User: Which surface does this antibody Fv cover on UPF0102 protein SynPROS91_01528, from Synechococcales?

Target: MVESTSSCRVLLPHSQVRGAQAERYVKEILLRHGWRLLEHNWSCRYGEIDLLLTKQSFPNRRLLVVEVKARRRSGLDGWGLAAFHPAKRRRLARTVRCWQAANPWSEDSYFEVVLALVALPVQRHCVRWFRIDELDRVSR

Starting design: VH: EVQLVESGGGLVQPGGSLRLSCAASGFTFSDYDMNWVRQAPGKGLEWVSWINSDSSRIYYADSVKGRFTISRDNAKNSLSLQMNSLRDEDTAVYYCARDIDIDAIYYIDVWGQGTTVTVSS VL: DIQMTQSPSSVSASVGDRVTITCRASQGIYDDLAWYQQKPGKAPKFLIYAISNLASGVPSRFSGSGSGTDFTLTISSLQPEDFATYYCLQVLSDPLTFGGGTKVEIK

Backbone model:
């Protein structure tokens, strides 16, 4: 009863399929805008980074950390900011410190952290971008 | 009282296998990440492996990667370490150890008494 | 991997002495440092976290200090129960790494 393409999709929970689609879409947008992918679903004991990308810039190399959240079209405005609670911001900040420790060459790079909210199904202009001005402190 | 009790240590020949177990009590085991740490005779402490609360993330020291498998059974409050392809340098006391989250940093706070593994030809 | 270098490897001291143990990381580890005490035949005991915070039940004669890569454990007035081996541990990134240990012995 298993078809080759359909059976693969049936084996995954709907939320994981939606998340994977959203991540691929965001990645493709950033690649088209000149970013180069460094990490996809990188993890350490403290958490995960969905996407981490780099772009050459003067005077400093740019590094972009992207948290991707998929949402259904029926969701309203609160989903964007409400989906990125303070606890999740703290975990992301901690995880970025872990990546930096594993990649000491990045010490002089300019880091930016963004939340990309993807409305599914994917259509033109389906991504909302939120710059995360301050992650909760892990360091002093 | 928080308690961790290791078992399964013993004498084994090089190339052999052994399975260590750790029984946890006095706390909600499924809420905590867990470690194995070992100490060779007369030597210092060496971190071996870590597993998070739902087994979704697992890490190993390079010296044991591919040979050891950490696992946990939250229904039974147990942590396990399957050790295969054992070598002389794996001889040590093996400790089961719990992490505690303090301000988003994980520290090892509770240790078992250890179980001894001896790999000898 | 982050290497942790402890010194000295051992120290002989008398009851009442001030004992200082150092730990150096091969790269910055922020405040992601803990100290452990281990007596012969026993498991390690959680002593200090985040450089300077005493774990529950640890006497105030123990203190920690440092930043970045250089860290210090101090016992202000050594007591008989303090003769043990002390280890630092970095908890920033995998693999977690301990220092080589410092054995505090009776003079």
């Amino acid at each position: 009863m298993v078809e080759s393409t359909s059976s693969c999709r049936v084996l995954l929970p709907h939320s994981q399929v939606r998340g994977a689609q959203a991540e691929r879409y965001v990645k493709e947008i950033l690649l088209r805008h000149g970013w180069r992918l460094l990490e996809h679903n990188w993890s350490c004991r403290y958490g995960e980074i969905d996407l981490l990308l780099t772009k050459q810039s003067f005077p400093n190399r740019r590094l972009l950390v992207v948290e991707v959240k998929a949402r259904r079209r029926s969701g309203l405005d609160g989903w964007g900011l409400a989906a990125f609670h303070p606890a999740k911001r703290r975990r992301l900040a901690r995880t970025v410190r872990c990546w930096q420790a594993a990649n000491p060459w990045s010490e002089d790079s300019y880091f930016e952290v963004v939340l990309a909210l993807v409305a599914l199904p994917v259509q033109r202009h389906c991504v909302r971008w939120f710059r995360i001005d301050e992650l909760d402190r892990v360091s002093r | 009282e928080v308690q961790l009790v290791e078992s399964g240590g013993g004498l084994v020949q090089p190339g052999g296998s052994l399975r260590l177990s750790c029984a946890a009590s006095g706390f909600t085991f499924s809420d905590y990440d867990m470690n194995w740490v070992r100490q060779a005779p007369g030597k210092g402490l060496e971190w071996v492996s870590w597993i998070n609360s739902d087994s979704s993330r697992i890490y190993y020291a390079d010296s044991v990667k591919g040979r050891f498998t950490i696992s946990r059974d939250n229904a039974k409050n147990s942590l396990s370490l399957q050790m295969n392809s054992l070598r002389d340098e794996d001889t040590a006391v093996y400790y089961c150890a719990r992490d505690i989250d303090i301000d988003a940093i994980y520290y090892i706070d509770v240790w078992g008494q250890g179980t001894t593994v001896t790999v000898s030809s | 991997d982050i290497q942790m270098t402890q010194s000295p490897s051992s120290v002989s001291a008398s009851v009442g002495d001030r004992v200082t143990i150092t730990c150096r990381a091969s790269q910055g580890i922020y405040d992601d440092l803990a100290w452990y005490q281990q007596k012969p035949g026993k498991a390690p005991k959680f002593l200090i976290y985040a450089i300077s915070n005493l774990a529950s039940g640890v006497p105030s004669r123990f203190s920690g200090s440092g930043s970045g890569t250089d860290f210090t454990l101090t016992i202000s007035s050594l007591q008989p129960e303090d003769f043990a081996t002390y280890y630092c541990l970095q908890v920033l990134s995998d693999p977690l790494t301990f220092g080589g240990g410092t054995k505090v012995e009776i003079k």

Advisor: It covers the target's Arg45–Tyr46 loop, the adjoining strand, and a helical face bearing Arg91, Arg94 and Arg97. All structures and effects here come from computed predictions and comparisons between them, not from measurement. Binder residues are marked heavy or light, and numbering is sequential along each chain.

User: What does the first trial, light D32E + V91A + D94N, do?

Advisor: Light Asp32 and Asp94 form salt bridges with target Arg94 and Arg45 respectively, and the light Val91 backbone hydrogen-bonds to target Tyr46 and Arg94. The variant is predicted to bind far worse than the start. No reliable pose emerges to show why.

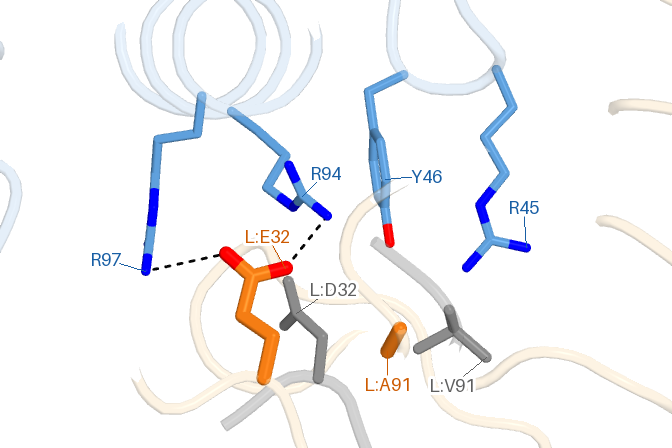
Light D32E + V91A near target Arg45, Tyr46, Arg94 and Arg97, with old side chains gray, new ones orange and target residues blue. Each close-up shows one of several predicted models, with close polar atoms joined by dashes; the description keeps to bonds found in a majority of the models.

User: What about heavy Y106A + light D94K + L96F?

Advisor: All three original residues contact target Arg45, and heavy Tyr106 also meets target Tyr46 and Arg91. This is expected to be a much weaker binder. Its placement is uncertain, though lysine might repel target Arg45.

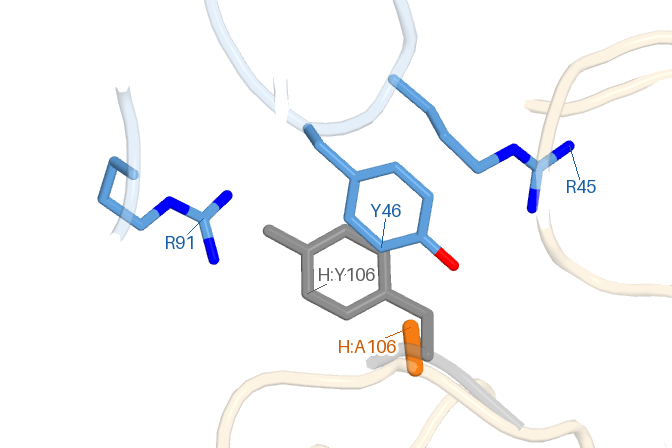
Heavy Y106A, laid onto the earlier pose, near target Arg45, Tyr46 and Arg91.

User: And heavy Y59V + Y106D?

Advisor: Heavy Tyr59 hydrogen-bonds to target Ser43 and Cys44, and both tyrosines lie against target Arg45. The pair is predicted to diminish binding. Valine makes no lasting contact, while aspartate keeps target Tyr46 and pairs with Arg91. Lost aromatic packing probably outweighs that salt bridge.

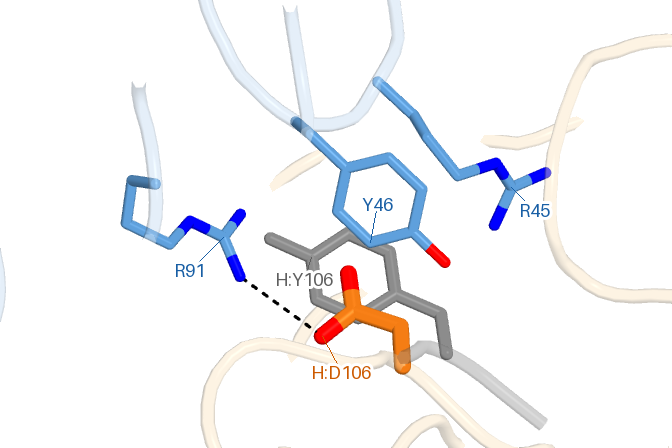
Heavy Y106D beside target Arg45, Tyr46 and Arg91.

User: How does light D94E fare?

Advisor: Light Asp94, in CDR-L3, pairs with target Arg45. The variant is predicted to bind better and becomes the best design so far. Glutamate keeps the salt bridge, rests against target Cys44 and Arg45, and hydrogen-bonds to the latter's backbone. Its reach may help here, although heavy Asp99 loses its own bridge to that arginine.

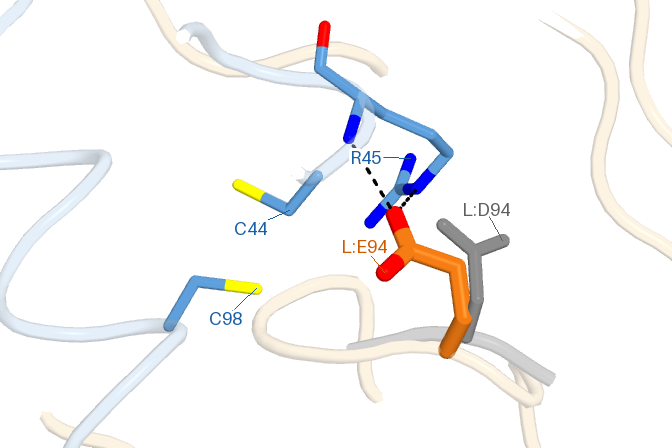
Light D94E beside target Cys44, Arg45 and Cys98.

User: From there, what of heavy W50D + R57W + light E94M?

Advisor: Heavy Trp50 and light Glu94 contact target Arg45, while heavy Arg57 hydrogen-bonds to the target backbone at Cys44 and Arg45. These changes are predicted to diminish binding sharply. There is no dependable pose, but disturbing several partners of one loop is a plausible cause.

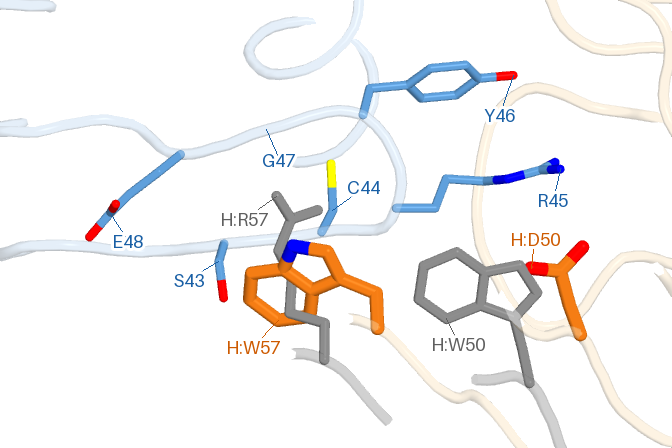
Heavy W50D + R57W along target Ser43 to Glu48.

User: And light E94I alone?

Advisor: Light Glu94 holds target Arg45 by both side chain and backbone. With isoleucine, the design is predicted to bind worse. Only packing against that arginine remains here, suggesting that the acid matters, even though heavy Asp99 and Asp103 gain salt bridges.

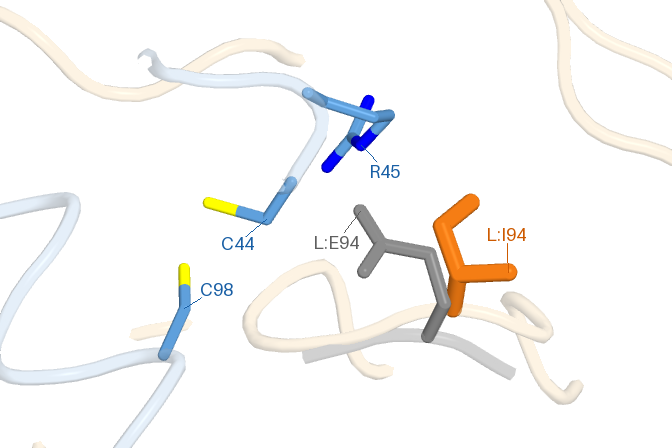
Light E94I beside target Cys44, Arg45 and Cys98.

User: What happens with light D32Y + S93T + E94N?

Advisor: Light Asp32 and Glu94 pair with target Arg94 and Arg45, while light Ser93 only grazes the target. The result is expected to be a weaker binder. Tyrosine settles against target Tyr46 and Arg97, and threonine against Ala101, but asparagine hardly reaches Arg45. The added packing may not repay the lost charges.

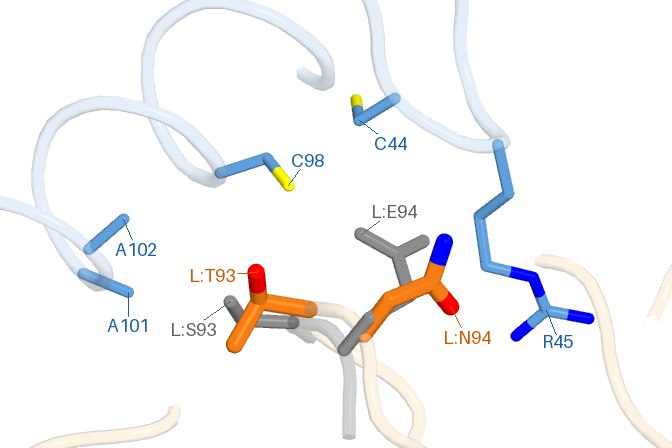
Light S93T + E94N near target Cys44, Arg45, Cys98 and Ala101.

User: How about light D31E + D32F?

Advisor: In CDR-L1, light Asp31 has no stable contact, and light Asp32 pairs with target Arg94. Together the changes are predicted to boost binding, and both carry forward. Light Glu31 takes over the salt bridge, light Phe32 lies against target Tyr46, Arg94 and Arg97, and heavy Asp103 gains bridges to target Arg90 and Arg94. The likely benefit is aromatic packing with charge pairing preserved, though neither change is isolated.

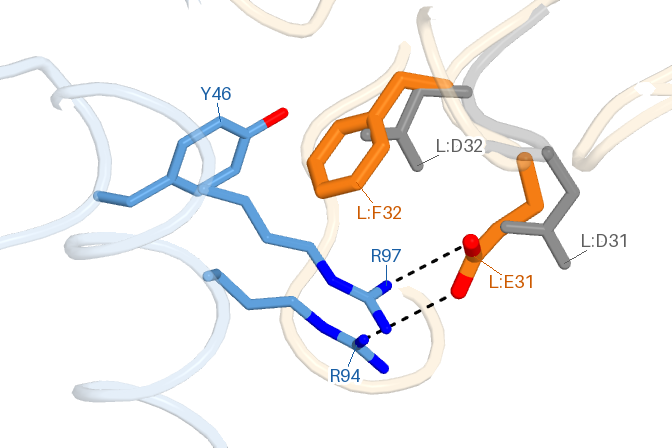
Light D31E + D32F beside target Tyr46, Arg94 and Arg97.

User: What does heavy I105M + light E31Y + L92F do?

Advisor: Heavy Ile105 and light Glu31 contact target Arg94, and light Leu92 rests on target Arg97 and Ala101. This variant is predicted to bind far worse than the best design so far. Without a trustworthy pose, lost charge and crowding are only possibilities.

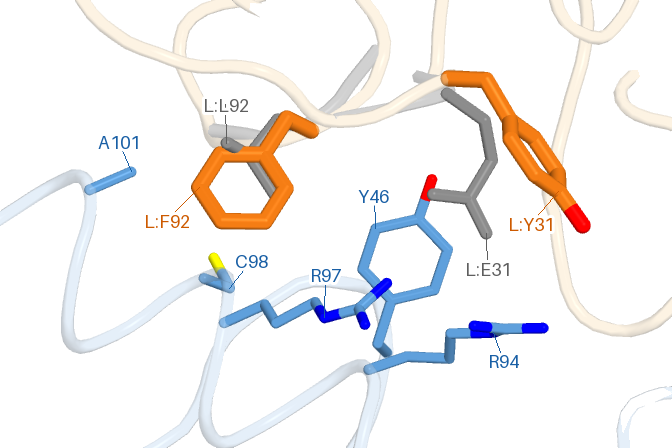
Light E31Y + L92F, laid onto the earlier pose, near target Arg94, Arg97 and Ala101.

User: And heavy I105L + light E94N?

Advisor: Heavy Ile105 leans on target Arg94, and light Glu94 pairs with target Arg45. A much weaker binder is expected. Leucine keeps its contact and adds target Tyr46, but asparagine merely brushes Arg45, and heavy Asp103 loses its bridges to target Arg90 and Arg94. Reduced charge pairing is the likely cost.

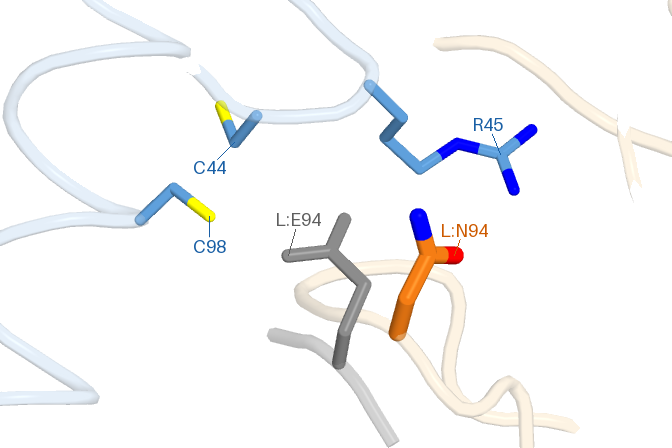
Light E94N beside target Cys44, Arg45 and Cys98.

User: What about heavy D33N + I108M + light E94D?

Advisor: Heavy Asp33 and Ile108 make no consistent target contact, while light Glu94 touches target Cys44 and Arg45. The combination is predicted to bind better and becomes the best design so far. Light Asp94 keeps the salt bridge, and neither new heavy residue engages the target. Heavy Asp103 and Ile105 gain packing on target Arg90 and Tyr46 respectively, while heavy Tyr59 loses hydrogen bonds. These contacts do not clearly explain the gain, especially as glutamate is favored in the earlier single change.

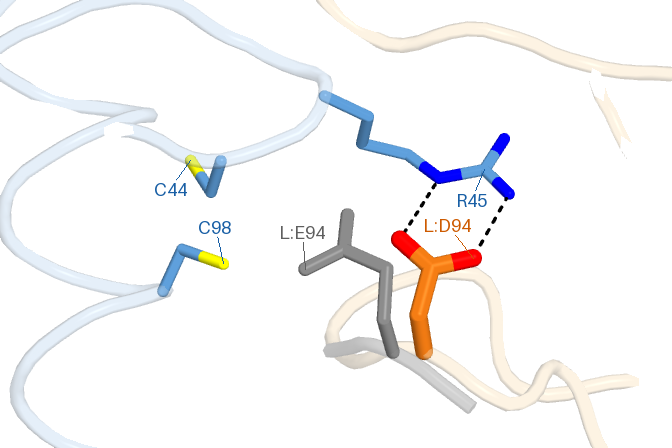
Light E94D beside target Cys44, Arg45 and Cys98.

User: How does heavy R57H + light F32V + S93N compare?

Advisor: Heavy Arg57 contacts target Cys44 and Gly47, light Phe32 covers target Tyr46, Arg94 and Arg97, and light Ser93 skims target Ala101. The changes are predicted to diminish binding. Histidine hydrogen-bonds to target Glu48 and asparagine to the target Cys98 backbone, but valine scarcely reaches Tyr46. Losing the ring may be the main cost.

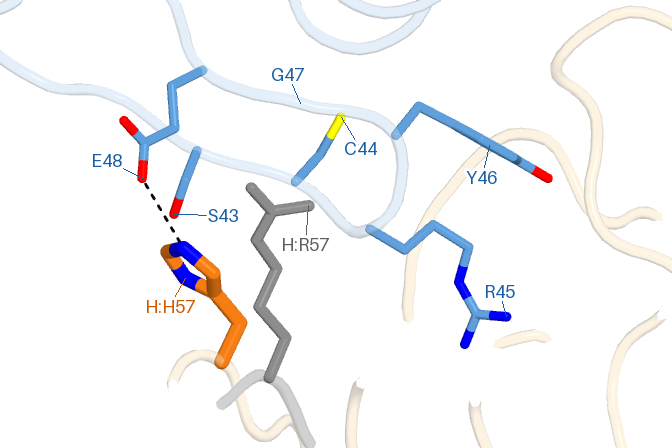
Heavy R57H along target Ser43 to Glu48.

User: And heavy D101E?

Advisor: Heavy Asp101, in CDR-H3, forms a salt bridge with target Arg91. The variant is predicted to bind about as well, and aspartate stays. Glutamate makes the same bridge, so either length seems to serve.

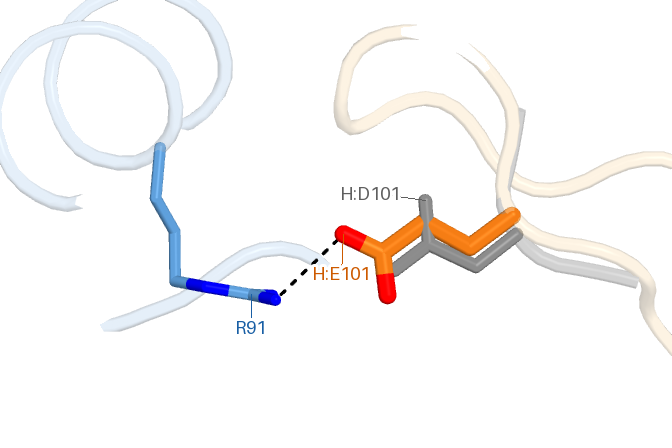
Heavy D101E beside target Arg91.

User: What comes of heavy Y106W + light F32P?

Advisor: Heavy Tyr106 lies against target Arg45 and Tyr46 and hydrogen-bonds to Arg91, while light Phe32 spans target Tyr46, Arg94 and Arg97. This is expected to be a weaker binder. Tryptophan touches the same residues as tyrosine, but proline makes no sustained contact. The missing light-chain ring is again a plausible cause, though the trial does not separate the changes.

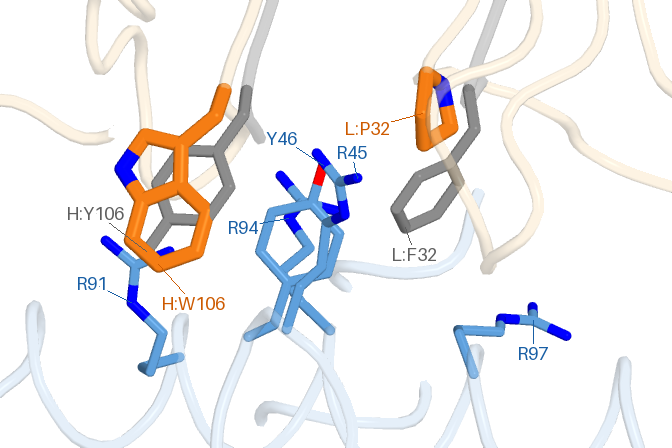
Heavy Y106W + light F32P near target Arg45, Tyr46, Arg91, Arg94 and Arg97.

User: What about heavy W50A + light L92Y?

Advisor: Heavy Trp50 supports target Arg45, and light Leu92 meets target Arg97 and Ala101. The design is predicted to bind far worse. It has no convincing pose, so a gap at one site or crowding at the other remains conjecture.

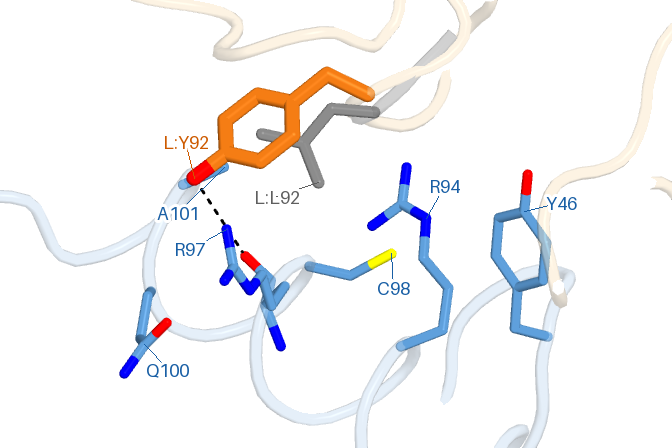
Light L92Y near target Tyr46, Arg94, Arg97 and Ala101.

User: And heavy R57K + light Y30K?

Advisor: Heavy Arg57 hydrogen-bonds to the target Cys44 backbone, while light Tyr30 rests on target Arg97 and hydrogen-bonds to Gln100. Predicted binding is essentially unchanged, and neither change is kept. Heavy Lys57 hydrogen-bonds to target Ser43, Cys44 and Gly47 and pairs with Glu48, whereas light Lys30 puts a positive charge against target Arg97. A gain and a penalty may cancel.

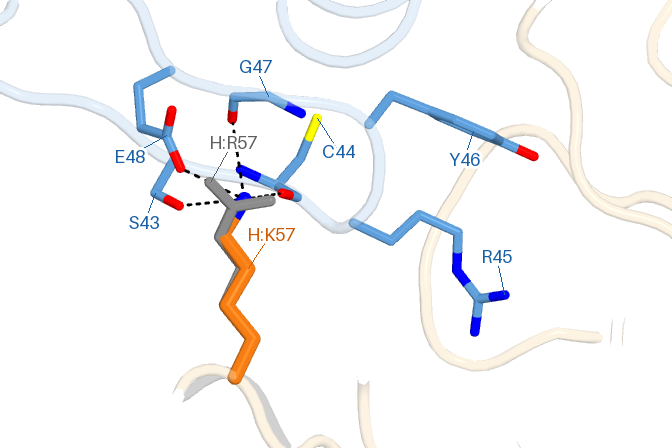
Heavy R57K along target Ser43 to Glu48.

User: What does heavy W50I + Y59D + light E31W do?

Advisor: Heavy Trp50 and Tyr59 both lie against target Arg45, and light Glu31 pairs with target Arg94. The set is predicted to diminish binding. Isoleucine only grazes target Arg45, aspartate holds no contact, and tryptophan trades the salt bridge for packing on target Arg97 and Val138. New contacts from heavy Arg57 and Asp99 to target Arg45 apparently do not compensate.

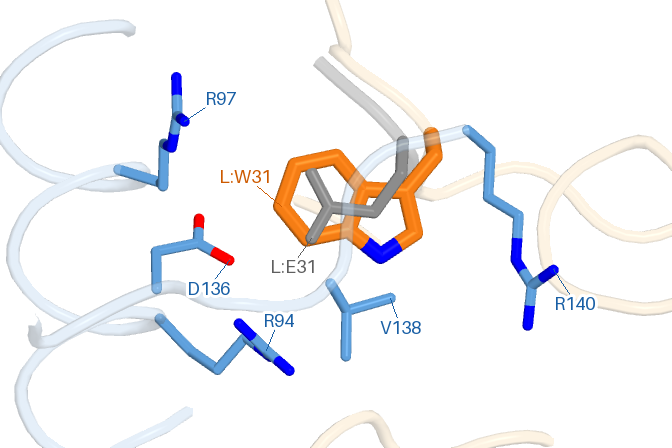
Light E31W near target Arg94, Arg97 and Val138.

User: Which design is best overall?

Advisor: It is the start with heavy D33N + I108M + light D31E + D32F, light position 94 having returned to aspartate. It is predicted to bind far better than the start, in a confidently modelled pose.

Its sequence: VH: EVQLVESGGGLVQPGGSLRLSCAASGFTFSDYNMNWVRQAPGKGLEWVSWINSDSSRIYYADSVKGRFTISRDNAKNSLSLQMNSLRDEDTAVYYCARDIDIDAIYYMDVWGQGTTVTVSS VL: DIQMTQSPSSVSASVGDRVTITCRASQGIYEFLAWYQQKPGKAPKFLIYAISNLASGVPSRFSGSGSGTDFTLTISSLQPEDFATYYCLQVLSDPLTFGGGTKVEIK

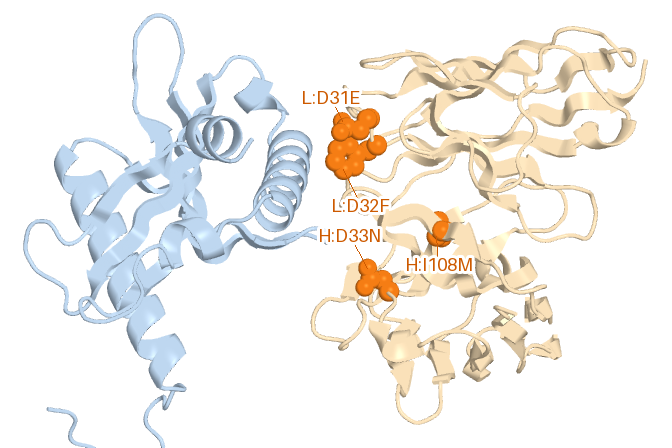
The whole final complex, with the target pale blue, the binder pale orange and side chains that differ from the start as orange spheres.

User: What does this target want from a binder?

Advisor: The predictions favor acids that pair with its arginines, with aromatic rings packed alongside. For target Arg45, that means aspartate or glutamate at light 94, supported by heavy Trp50, Tyr59 and Tyr106. On the helical face, they favor either acid at heavy 101 for target Arg91, heavy Asp103 for target Arg90 and Arg94, and light Glu31 for target Arg94. Light Phe32 covers target Tyr46 and the neighboring arginines, while light Leu92 fits against target Arg97 and Ala101.

They disfavor removing the acid at light 94. Less certainly, since these changes come in combinations, they also argue against stripping the rings around target Arg45, placing valine or proline at light 32, or putting bulky aromatics at light 31 or 92.